Client: The target is a putative addiction module antidote protein from Bacteria, with this sequence: MNKRNPAASHEAEMIKDFRSRPRRAAAYLNAALEIACEQNDPSLLLSALATVARARGMSKVARDATLQRESLHRMLSKKGNPQWRSLFRVLRALDLRPRIDAA
The starting binder, a minibinder of 72 residues, is the first reference: DSEVRVRIYRGSNLLGQTTIRRRSIEELEAAADVLFLQEGINPAEDGVRAEARPEDDPDAPPRHLIAPRLAQ

Predicted starting complex, target first:
Amino acid sequence: MNKRNPAASHEAEMIKDFRSRPRRAAAYLNAALEIACEQNDPSLLLSALATVARARGMSKVARDATLQRESLHRMLSKKGNPQWRSLFRVLRALDLRPRIDAA
Amino acid sequence: DSEVRVRIYRGSNLLGQTTIRRRSIEELEAAADVLFLQEGINPAEDGVRAEARPEDDPDAPPRHLIAPRLAQ
């Protein structure tokens, strides 16, 4: 029970779900991206990627993206501002293929 | 392209909302999860709920997004 951060136990349940249901993780990322666009807040996508990366394993994702684990953690933090090339490597490490829709 | 307003509440208190394009129930539930984490809310807490309404029909009955949790 996490009395200091009531959403933390929910995030842990989401991570378990993402491990068994990869389509759920993709749906979460697509929702986060759409909300990030609606709110003009790209940090929502970074936070969602951090949750999905934790489900995959941060050390594994960092290795697959050719990043140090600390660098991956920092770039996906709320204050992160990754270069596009770094973000692209993370997307590839997560087996994601982004799509652009017109508004 | 229809838009859907997703809102989260505690009782009658609006905690957060967003607009996304019309989506499957799974994707709308994912949007609620984004809002719960953004607002720091555990949906298992009493009185917490999420709902979706078409943006173009404010009189439509809401679609409830918090499904019963399945046993682990």
Every structure and every binding verdict discussed here comes from a computed prediction of the interface, not from a measurement.

Client: Start with Thr18Ala. Thr18 is on the binder's second strand, where it packs on the target's Ile35 and hydrogen-bonds to the target's Glu38. Does Thr18Ala leave binding intact?

Consultant: Yes, and it is predicted to improve it. Ala18 still packs on Ile35 but gives up the side-chain bond to Glu38, while the backbone of the neighbouring Thr19 now hydrogen-bonds to Glu38. A likely reason is that a small, nonpolar side chain suits Ile35 better than one carrying a polar hydroxyl. Ala18 is carried into the reference.

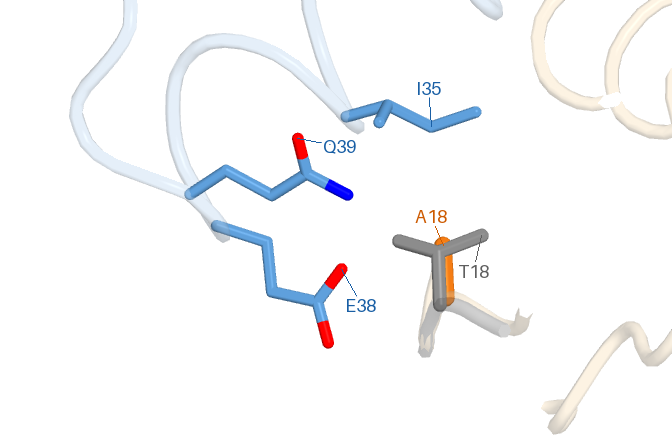
Close-up of Thr18Ala, with the old side chain in gray, the new one in orange and the target's Ile35, Glu38 and Gln39 in blue. Throughout, dashed lines are the polar contacts of just the one model drawn; the text follows the consensus of the predictions, so the two can differ.

Client: Next, a triple mutant: Gln17Leu, Glu29Gln and Asn42Arg. Gln17, on the second strand, only grazes the target's Gln39. Glu29, on the first helix, forms a salt bridge with the target's Arg24. Asn42, in the loop after that helix, hydrogen-bonds to the backbone of Pro6 and to Ser9. Does this combination impair binding of the binder to the target?

Consultant: Yes, binding is predicted to be strongly impaired. Gln29 has no steady contact, Arg42 packs on Pro6 without either hydrogen bond, and Leu17 grazes Gln39 much as before. Losing the negative charge opposite Arg24 probably hurts, but the three mutations are not separated. The reference is unchanged.

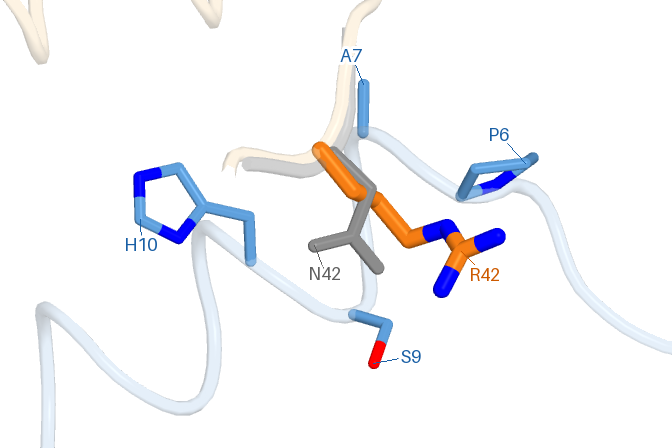
Close-up of Asn42Arg beside the target's Pro6, Ala7, Ser9 and His10.

Client: Now Glu27Tyr, Phe36Thr and Leu37Ile, all on the first helix. Glu27 packs on the target's Ala27, Phe36 lies loosely near Ala7 and His10, and Leu37 packs on Glu11 and Met14. Does the trio favour binding or disfavour it?

Consultant: Neither, it seems; predicted binding is about the same. Tyr27 hydrogen-bonds to the backbone of Asn30 and to Glu34, and packs on Asn30 and Ala31. Thr36 hydrogen-bonds to His10, and Ile37 packs on His10, Glu11 and Met14. Isoleucine is as nonpolar as leucine and similar in size, which may be why that swap is tolerated. With no gain, the reference stays.

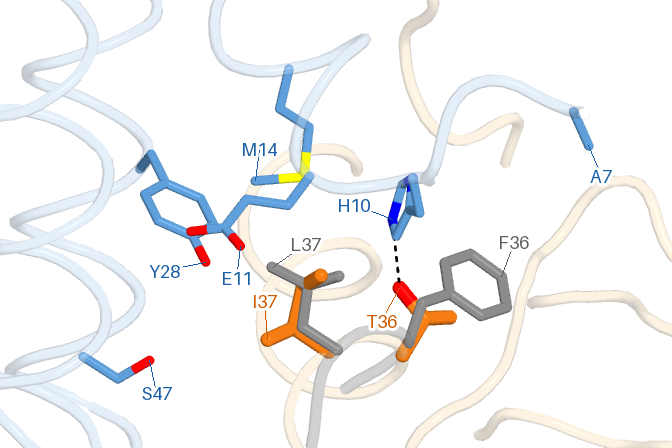
Close-up of Leu37Ile and Phe36Thr, with the target's Ala7, His10, Glu11, Met14, Tyr28 and Ser47.

Client: May I ask you to tell me whether the Glu27Ile, Gly40Tyr, Pro43Asn variant binds the target less or more avidly than the reference? Glu27 packs on the target's Ala27. In the loop, Gly40 sits near Asn5, Pro6 and Ala7 without firm contact, and Pro43 packs on His10.

Consultant: Much less avidly, by prediction. The modelled complex is too uncertain for any new contact to be trusted, so the contacts cannot explain the loss. One suspicion is size: tyrosine is far bulkier than the glycine it replaces. The reference is kept.

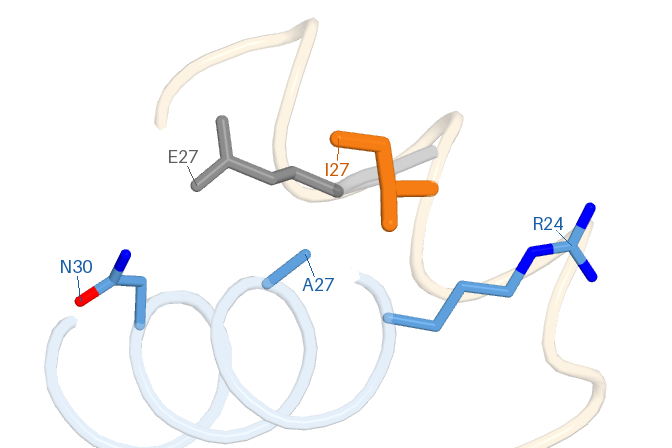
Close-up of Glu27Ile near the target's Arg24, Ala27 and Asn30.

Client: Predict the outcome of Ala71Asp on complex formation with the target. Ala71 is in the tail, next to the last residue, and has no steady contact with the target.

Consultant: Predicted to leave complex formation essentially unaffected. Asp71 touches nothing on the target either. The Thr19 backbone bond to Glu38 disappears from the model, with no visible cost. Distance from the interface is the probable explanation. The mutation is not adopted.

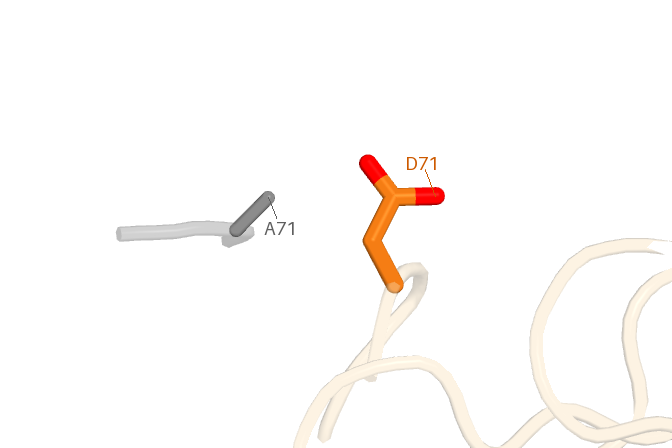
Close-up of Ala71Asp, with the old binder laid onto the new pose and no target residue close enough to be drawn.

Client: quick q: do Arg23Gly, Asp33Glu and Asn42His together make the binder bind the target better? In the reference, Arg23, in the loop before the first helix, is only loosely near the target's Glu34 and Asp101. Asp33, on the helix, hydrogen-bonds to His10, packs on Met14 and Tyr28, and pairs with Arg24. Asn42 bonds to Ser9 and the backbone of Pro6.

Consultant: No, it is predicted to bind far worse. Gly23 has no steady contact. Glu33 keeps His10 and Tyr28 but loses Met14 and the salt bridge to Arg24. His42 finds new partners, packing on Met1, Pro6, Ser9 and His10 and hydrogen-bonding to Glu13. Those gains do not rescue the mutant; the lost charge pairing with Arg24 may be part of the reason, though no single mutation can be blamed. The reference stands.

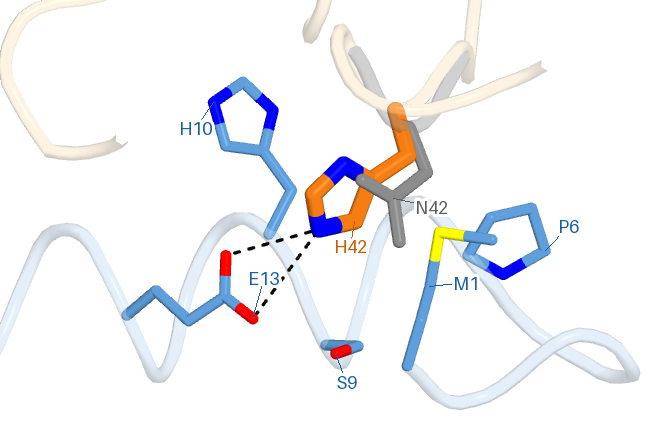
Close-up of Asn42His with the target's Met1, Pro6, Ser9, His10 and Glu13.

Client: Take Val34Thr, Gln38Phe and Pro43Ser. Val34, on the helix, packs on the target's Tyr28, Ala31, Ala32 and Ile35. Gln38, near the helix end, hydrogen-bonds to Gln39 and packs on Leu44. Pro43 packs on His10. Does this mutant leave binding intact?

Consultant: No, it is predicted to impair binding severely. The model does not settle on a reliable pose, so no replacement contacts can be described. Threonine brings a polar group to a largely nonpolar patch, a plausible liability, but the other two mutations could matter as much. The reference does not change.

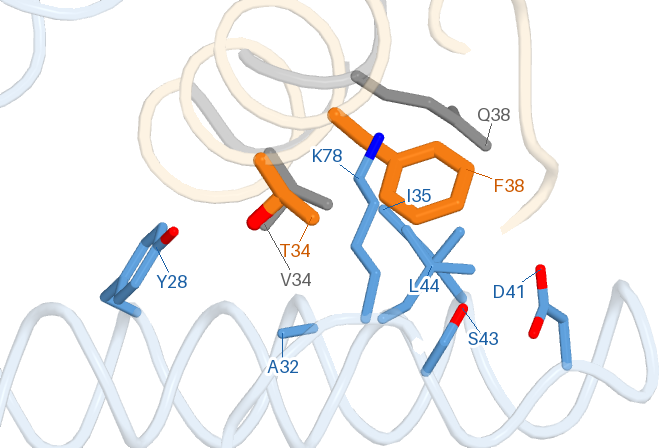
Close-up of Val34Thr and Gln38Phe, with the target's Tyr28, Ala32, Ile35, Asp41, Ser43, Leu44 and Lys78.

Client: Does the set Ala18Glu, Glu26Lys and Gln38Leu impair binding of this binder to the target? Ala18 packs on the target's Ile35. Glu26, at the start of the helix, packs on Arg24 and Ala27, and its backbone hydrogen-bonds to Arg24. Gln38 bonds to Gln39 and packs on Leu44.

Consultant: Yes, a large loss is predicted. Glu18 packs on Ile35 and Glu38 and hydrogen-bonds to Gln39, but its negative charge lies close to that of Glu38. Lys26 has no steady contact, and Leu38 keeps only Leu44. Repulsion between the binder's Glu18 and the target's Glu38 is the likeliest culprit, although the mutations came together. Ala18 remains in the reference.

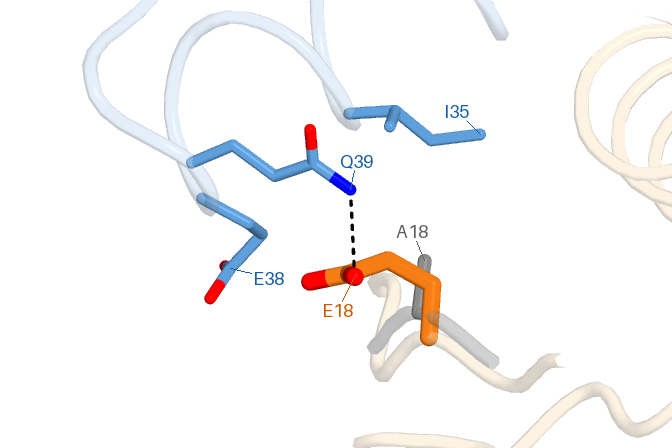
Close-up of Ala18Glu beside the target's Ile35, Glu38 and Gln39.

Client: Does Ile20Tyr, combined with Gly40Tyr and Pro43Asn, favour binding or disfavour it? Ile20, on the second strand, packs on the target's Glu34. Gly40 lies loosely near Asn5, Pro6 and Ala7, and Pro43 packs on His10.

Consultant: It strongly disfavours it, by prediction. Again the pose is too uncertain to read contacts from. Gly40Tyr and Pro43Asn also appeared together in the failed mutant with Glu27Ile, so suspicion falls on that pair, perhaps through the bulk of Tyr40. Neither has been tried alone, and Ile20Tyr may contribute. The reference is retained.

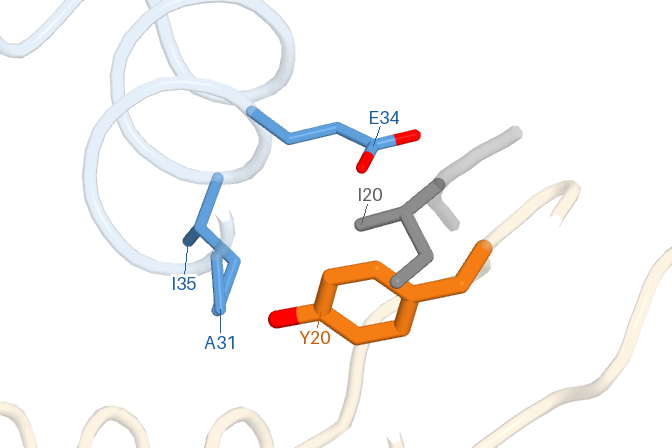
Close-up of Ile20Tyr near the target's Ala31, Glu34 and Ile35.

Client: May I ask you to tell me whether the His64Pro variant binds the target less or more avidly than the reference? His64 is in the long C-terminal loop, with no steady target contact.

Consultant: About equally avidly, by prediction. Pro64 makes no steady contact either, so there is little at the interface for the mutation to alter. The reference keeps His64.

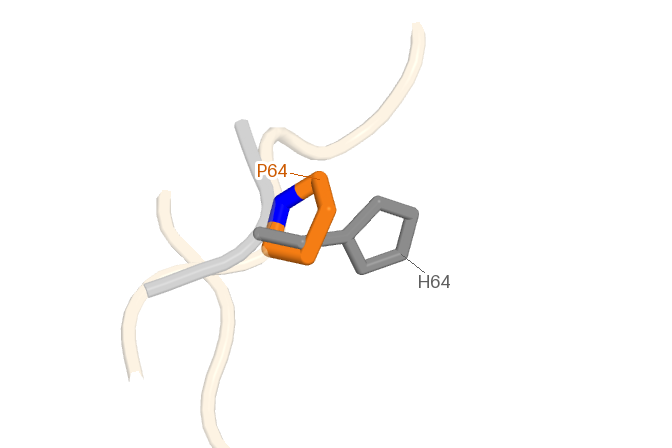
Close-up of His64Pro, with no target residue close enough to be drawn.

Client: Predict the outcome of Ala67Arg on complex formation with the target. Ala67 is in the same loop, also without a steady contact.

Consultant: Predicted to leave complex formation roughly unaffected. Arg67 gains no steady partner despite its length and charge, which probably explains the flat result. Ala67 stays in the reference.

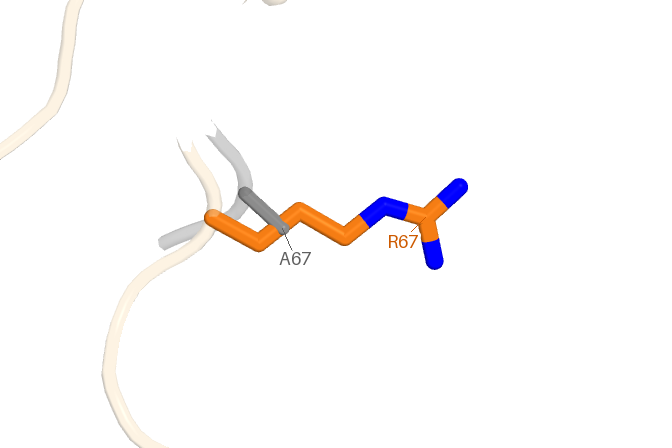
Close-up of Ala67Arg, with no target residue close enough to be drawn.

Client: quick q: does Gly16Ala with Gln38Arg and Ala67Arg make the binder bind the target better? Gly16, on the second strand, and Ala67 have no steady target contact. Gln38 hydrogen-bonds to Gln39 and packs on Leu44.

Consultant: Yes, predicted binding goes up. Arg38 keeps both the bond to Gln39 and the packing on Leu44. Nearby, Val34 also reaches Leu44, Phe36 packs on His10, and the Gln17 backbone bonds to Gln39. Ala16 touches nothing, and Arg67 lies close to the target's Arg21 and Arg24, a like-charge arrangement unlikely to help. Arg38's long side chain may be the useful part, but this mutant alone cannot show it. All three mutations enter the reference, alongside Ala18.

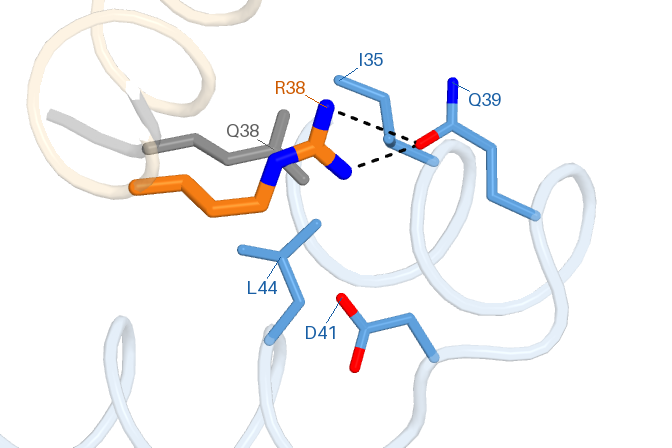
Close-up of Gln38Arg with the target's Ile35, Gln39, Asp41 and Leu44.

Client: From that new reference, consider Glu26Asp, Ala31Ser and Leu37Gln. Glu26 now lies only loosely near the target's Arg24, the binder's Ala31 is similarly close to the target's Ala31 and Ile35, and Leu37 packs on Glu11 and Met14. Does this mutant leave binding intact?

Consultant: No, it is predicted to impair binding. Gln37 still packs on Glu11 and Met14, Ser31 sits as Ala31 did, and the Asp26 backbone bonds to Arg24. Asp33 even gains a salt bridge to Arg24, while Ala30 loses its packing on Tyr28. Polar glutamine is probably a poorer match for Met14 than leucine, though its share of the loss is not isolated. The reference holds.

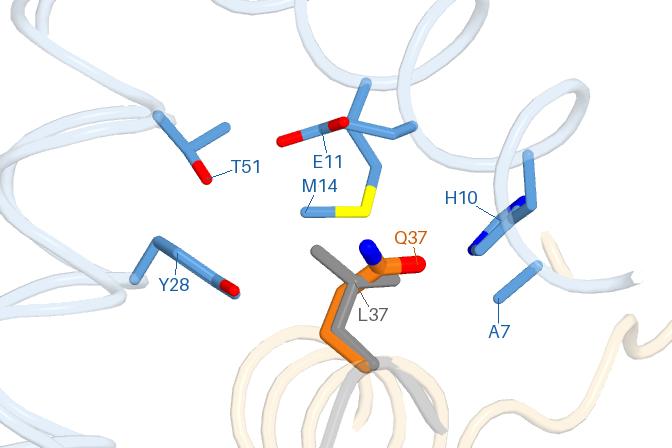
Close-up of Leu37Gln with the target's Ala7, His10, Glu11, Met14, Tyr28 and Thr51.

Client: Does Arg38Met impair binding of this binder to the target? Arg38 hydrogen-bonds to the target's Gln39 and packs on Leu44.

Consultant: Yes, binding is predicted to be impaired. Met38 still packs on Leu44 but cannot make the bond to Gln39. Val34 also loses Leu44, and Asn42 loses Ser9. This is a single mutation, so the loss belongs to position 38: nonpolar length alone does not seem to be enough. Arg38 stays.

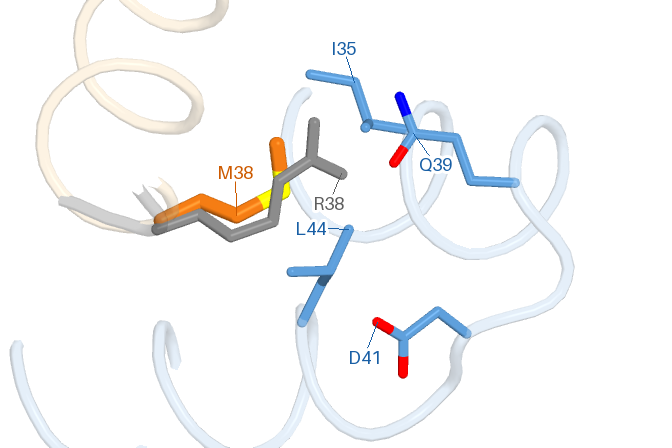
Close-up of Arg38Met beside the target's Ile35, Gln39, Asp41 and Leu44.

Client: Does Arg38Gln favour binding or disfavour it? It restores the original residue at 38 while leaving Ala16, Ala18 and Arg67 in place. Arg38's contacts are the same bond to Gln39 and packing on Leu44.

Consultant: It disfavours it, by prediction. Gln38 makes the same two contacts, so they cannot be the whole story. Around it, Val34 loses Leu44, the Gln17 backbone loses Gln39, and Asn42 loses Ser9. Arginine's extra length or positive charge may account for the difference. This single reversal shows that Arg38 itself contributes to the predicted gain of the reference, which keeps it.

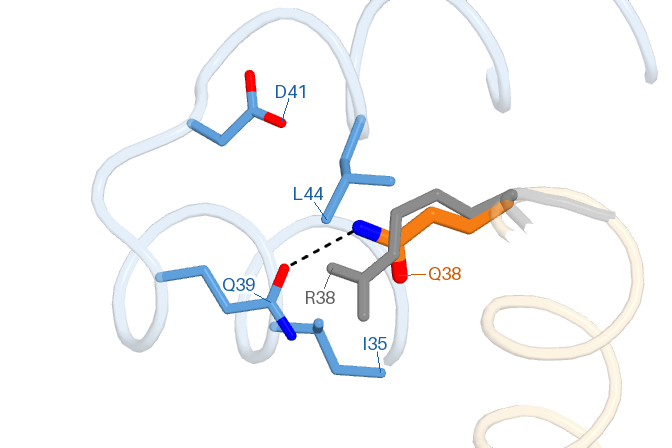
Close-up of Arg38Gln with the target's Ile35, Gln39, Asp41 and Leu44.

Client: May I ask you to tell me whether the Ala18Ser, Glu26Gln, Leu37Phe variant binds the target less or more avidly than the reference? Ala18 packs on Ile35, Glu26 is loosely near Arg24, and Leu37 packs on Glu11 and Met14.

Consultant: Far less avidly, by prediction. Yet Ser18 packs on Ile35 and hydrogen-bonds to Glu38, the Gln26 backbone bonds to Arg24, and Phe37 packs on the same two residues as Leu37. Elsewhere, Ala30 loses Tyr28, Phe36 loses His10, and Asn42 loses the Pro6 backbone. The bulky ring of Phe37 may be what disturbs its surroundings, but the mutations are not separated. The reference remains.

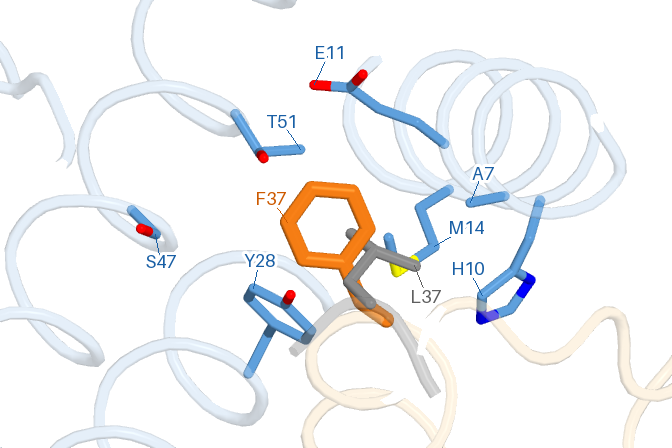
Close-up of Leu37Phe with the target's Ala7, His10, Glu11, Met14, Tyr28, Ser47 and Thr51.

Client: Predict the outcome of Gln17Leu, Leu35Ser and Arg38Asn on complex formation with the target. The Gln17 backbone bonds to the target's Gln39, Leu35 packs on Ile35 from the helix, and Arg38 bonds to Gln39 and packs on Leu44.

Consultant: Complex formation is predicted to be disfavoured. Leu17 keeps the backbone bond, Ser35 has no steady contact, and Asn38 packs on Leu44 without bonding to Gln39. Small, polar serine is a poor substitute for leucine against Ile35, and shortening Arg38 probably adds to the loss. Their shares are unknown, and the reference is untouched.

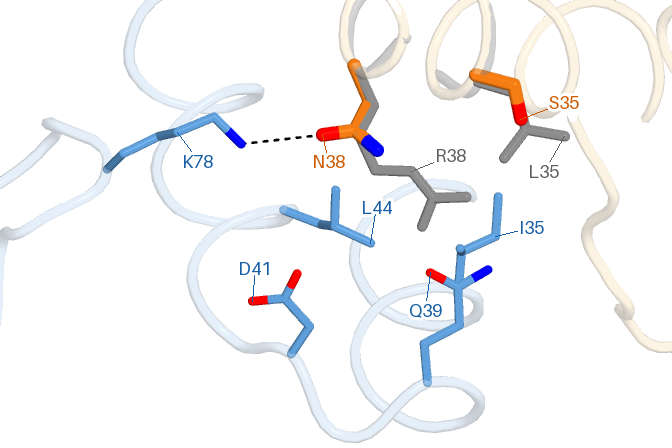
Close-up of Arg38Asn and Leu35Ser, with the target's Ile35, Gln39, Asp41, Leu44 and Lys78.

Client: quick q: does Leu37Met make the binder bind the target better? Leu37 packs on Glu11 and Met14.

Consultant: No, predicted binding stays about the same. Met37 packs on the same pair. Asp33 gains a salt bridge to Arg24, while Phe36 loses His10 and Asn42 loses Ser9. Methionine is nonpolar and close to leucine in size, which probably explains the tolerance. Leu37 is kept.

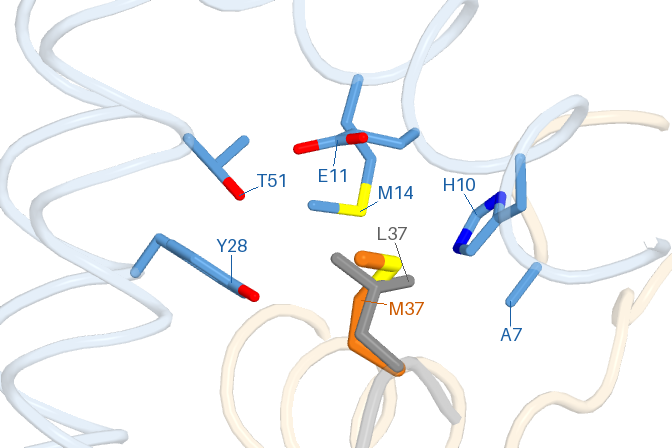
Close-up of Leu37Met with the target's Ala7, His10, Glu11, Met14, Tyr28 and Thr51.

Client: Which design is best overall, and what does this target want from a binder?

Consultant: The best is the reference carrying Gly16Ala, Thr18Ala, Gln38Arg and Ala67Arg, predicted to bind far better than the start: DSEVRVRIYRGSNLLAQATIRRRSIEELEAAADVLFLREGINPAEDGVRAEARPEDDPDAPPRHLIRPRLAQ

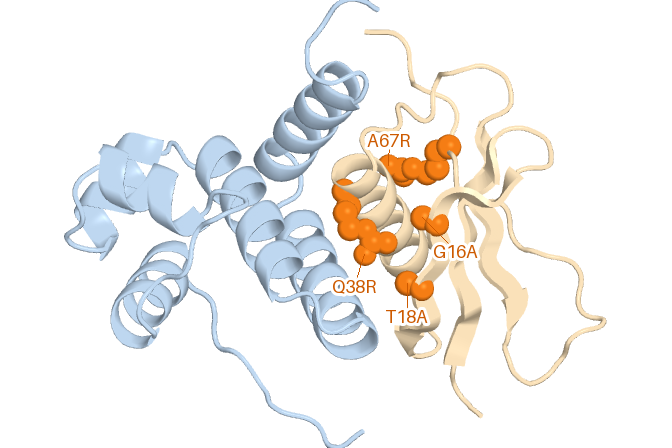
The whole final complex, with the target in pale blue, the binder in pale orange and the side chains that differ from the start as orange spheres.

Consultant: The predictions favor a nonpolar helix face. Val34 and Leu35 cover the target's Tyr28, Ala31, Ala32, Ile35 and Leu44, and polar replacements there appear only in losing combinations. Position 37, against Glu11 and Met14, accepts leucine or methionine, and isoleucine within a neutral trio; glutamine and phenylalanine both sit in losing sets.

Two positions have evidence from single mutations. At 18, small alanine beats threonine against Ile35, even though threonine bonds to Glu38; serine and glutamate fare badly, but only in company. At 38, arginine beats both glutamine and methionine beside Gln39 and Leu44, so a long side chain that is both polar and charged looks best.

Charge should complement the target. Acids at 29 and 33 suit Arg24 and His10, while Arg21, Arg23 and Arg69 face Glu34, Asp101 and Glu13; of these arginines, only Arg23 was ever changed, and not alone. A negative charge near Glu38 is best avoided. In the loop, Asn42 bonds to Pro6 and Ser9, and Pro43 packs on His10. Keeping both, along with compact Gly40, is the cautious choice, since every combination that altered them was predicted to do far worse. Positions 64, 67 and 71 tolerated their single changes, so they offer little leverage.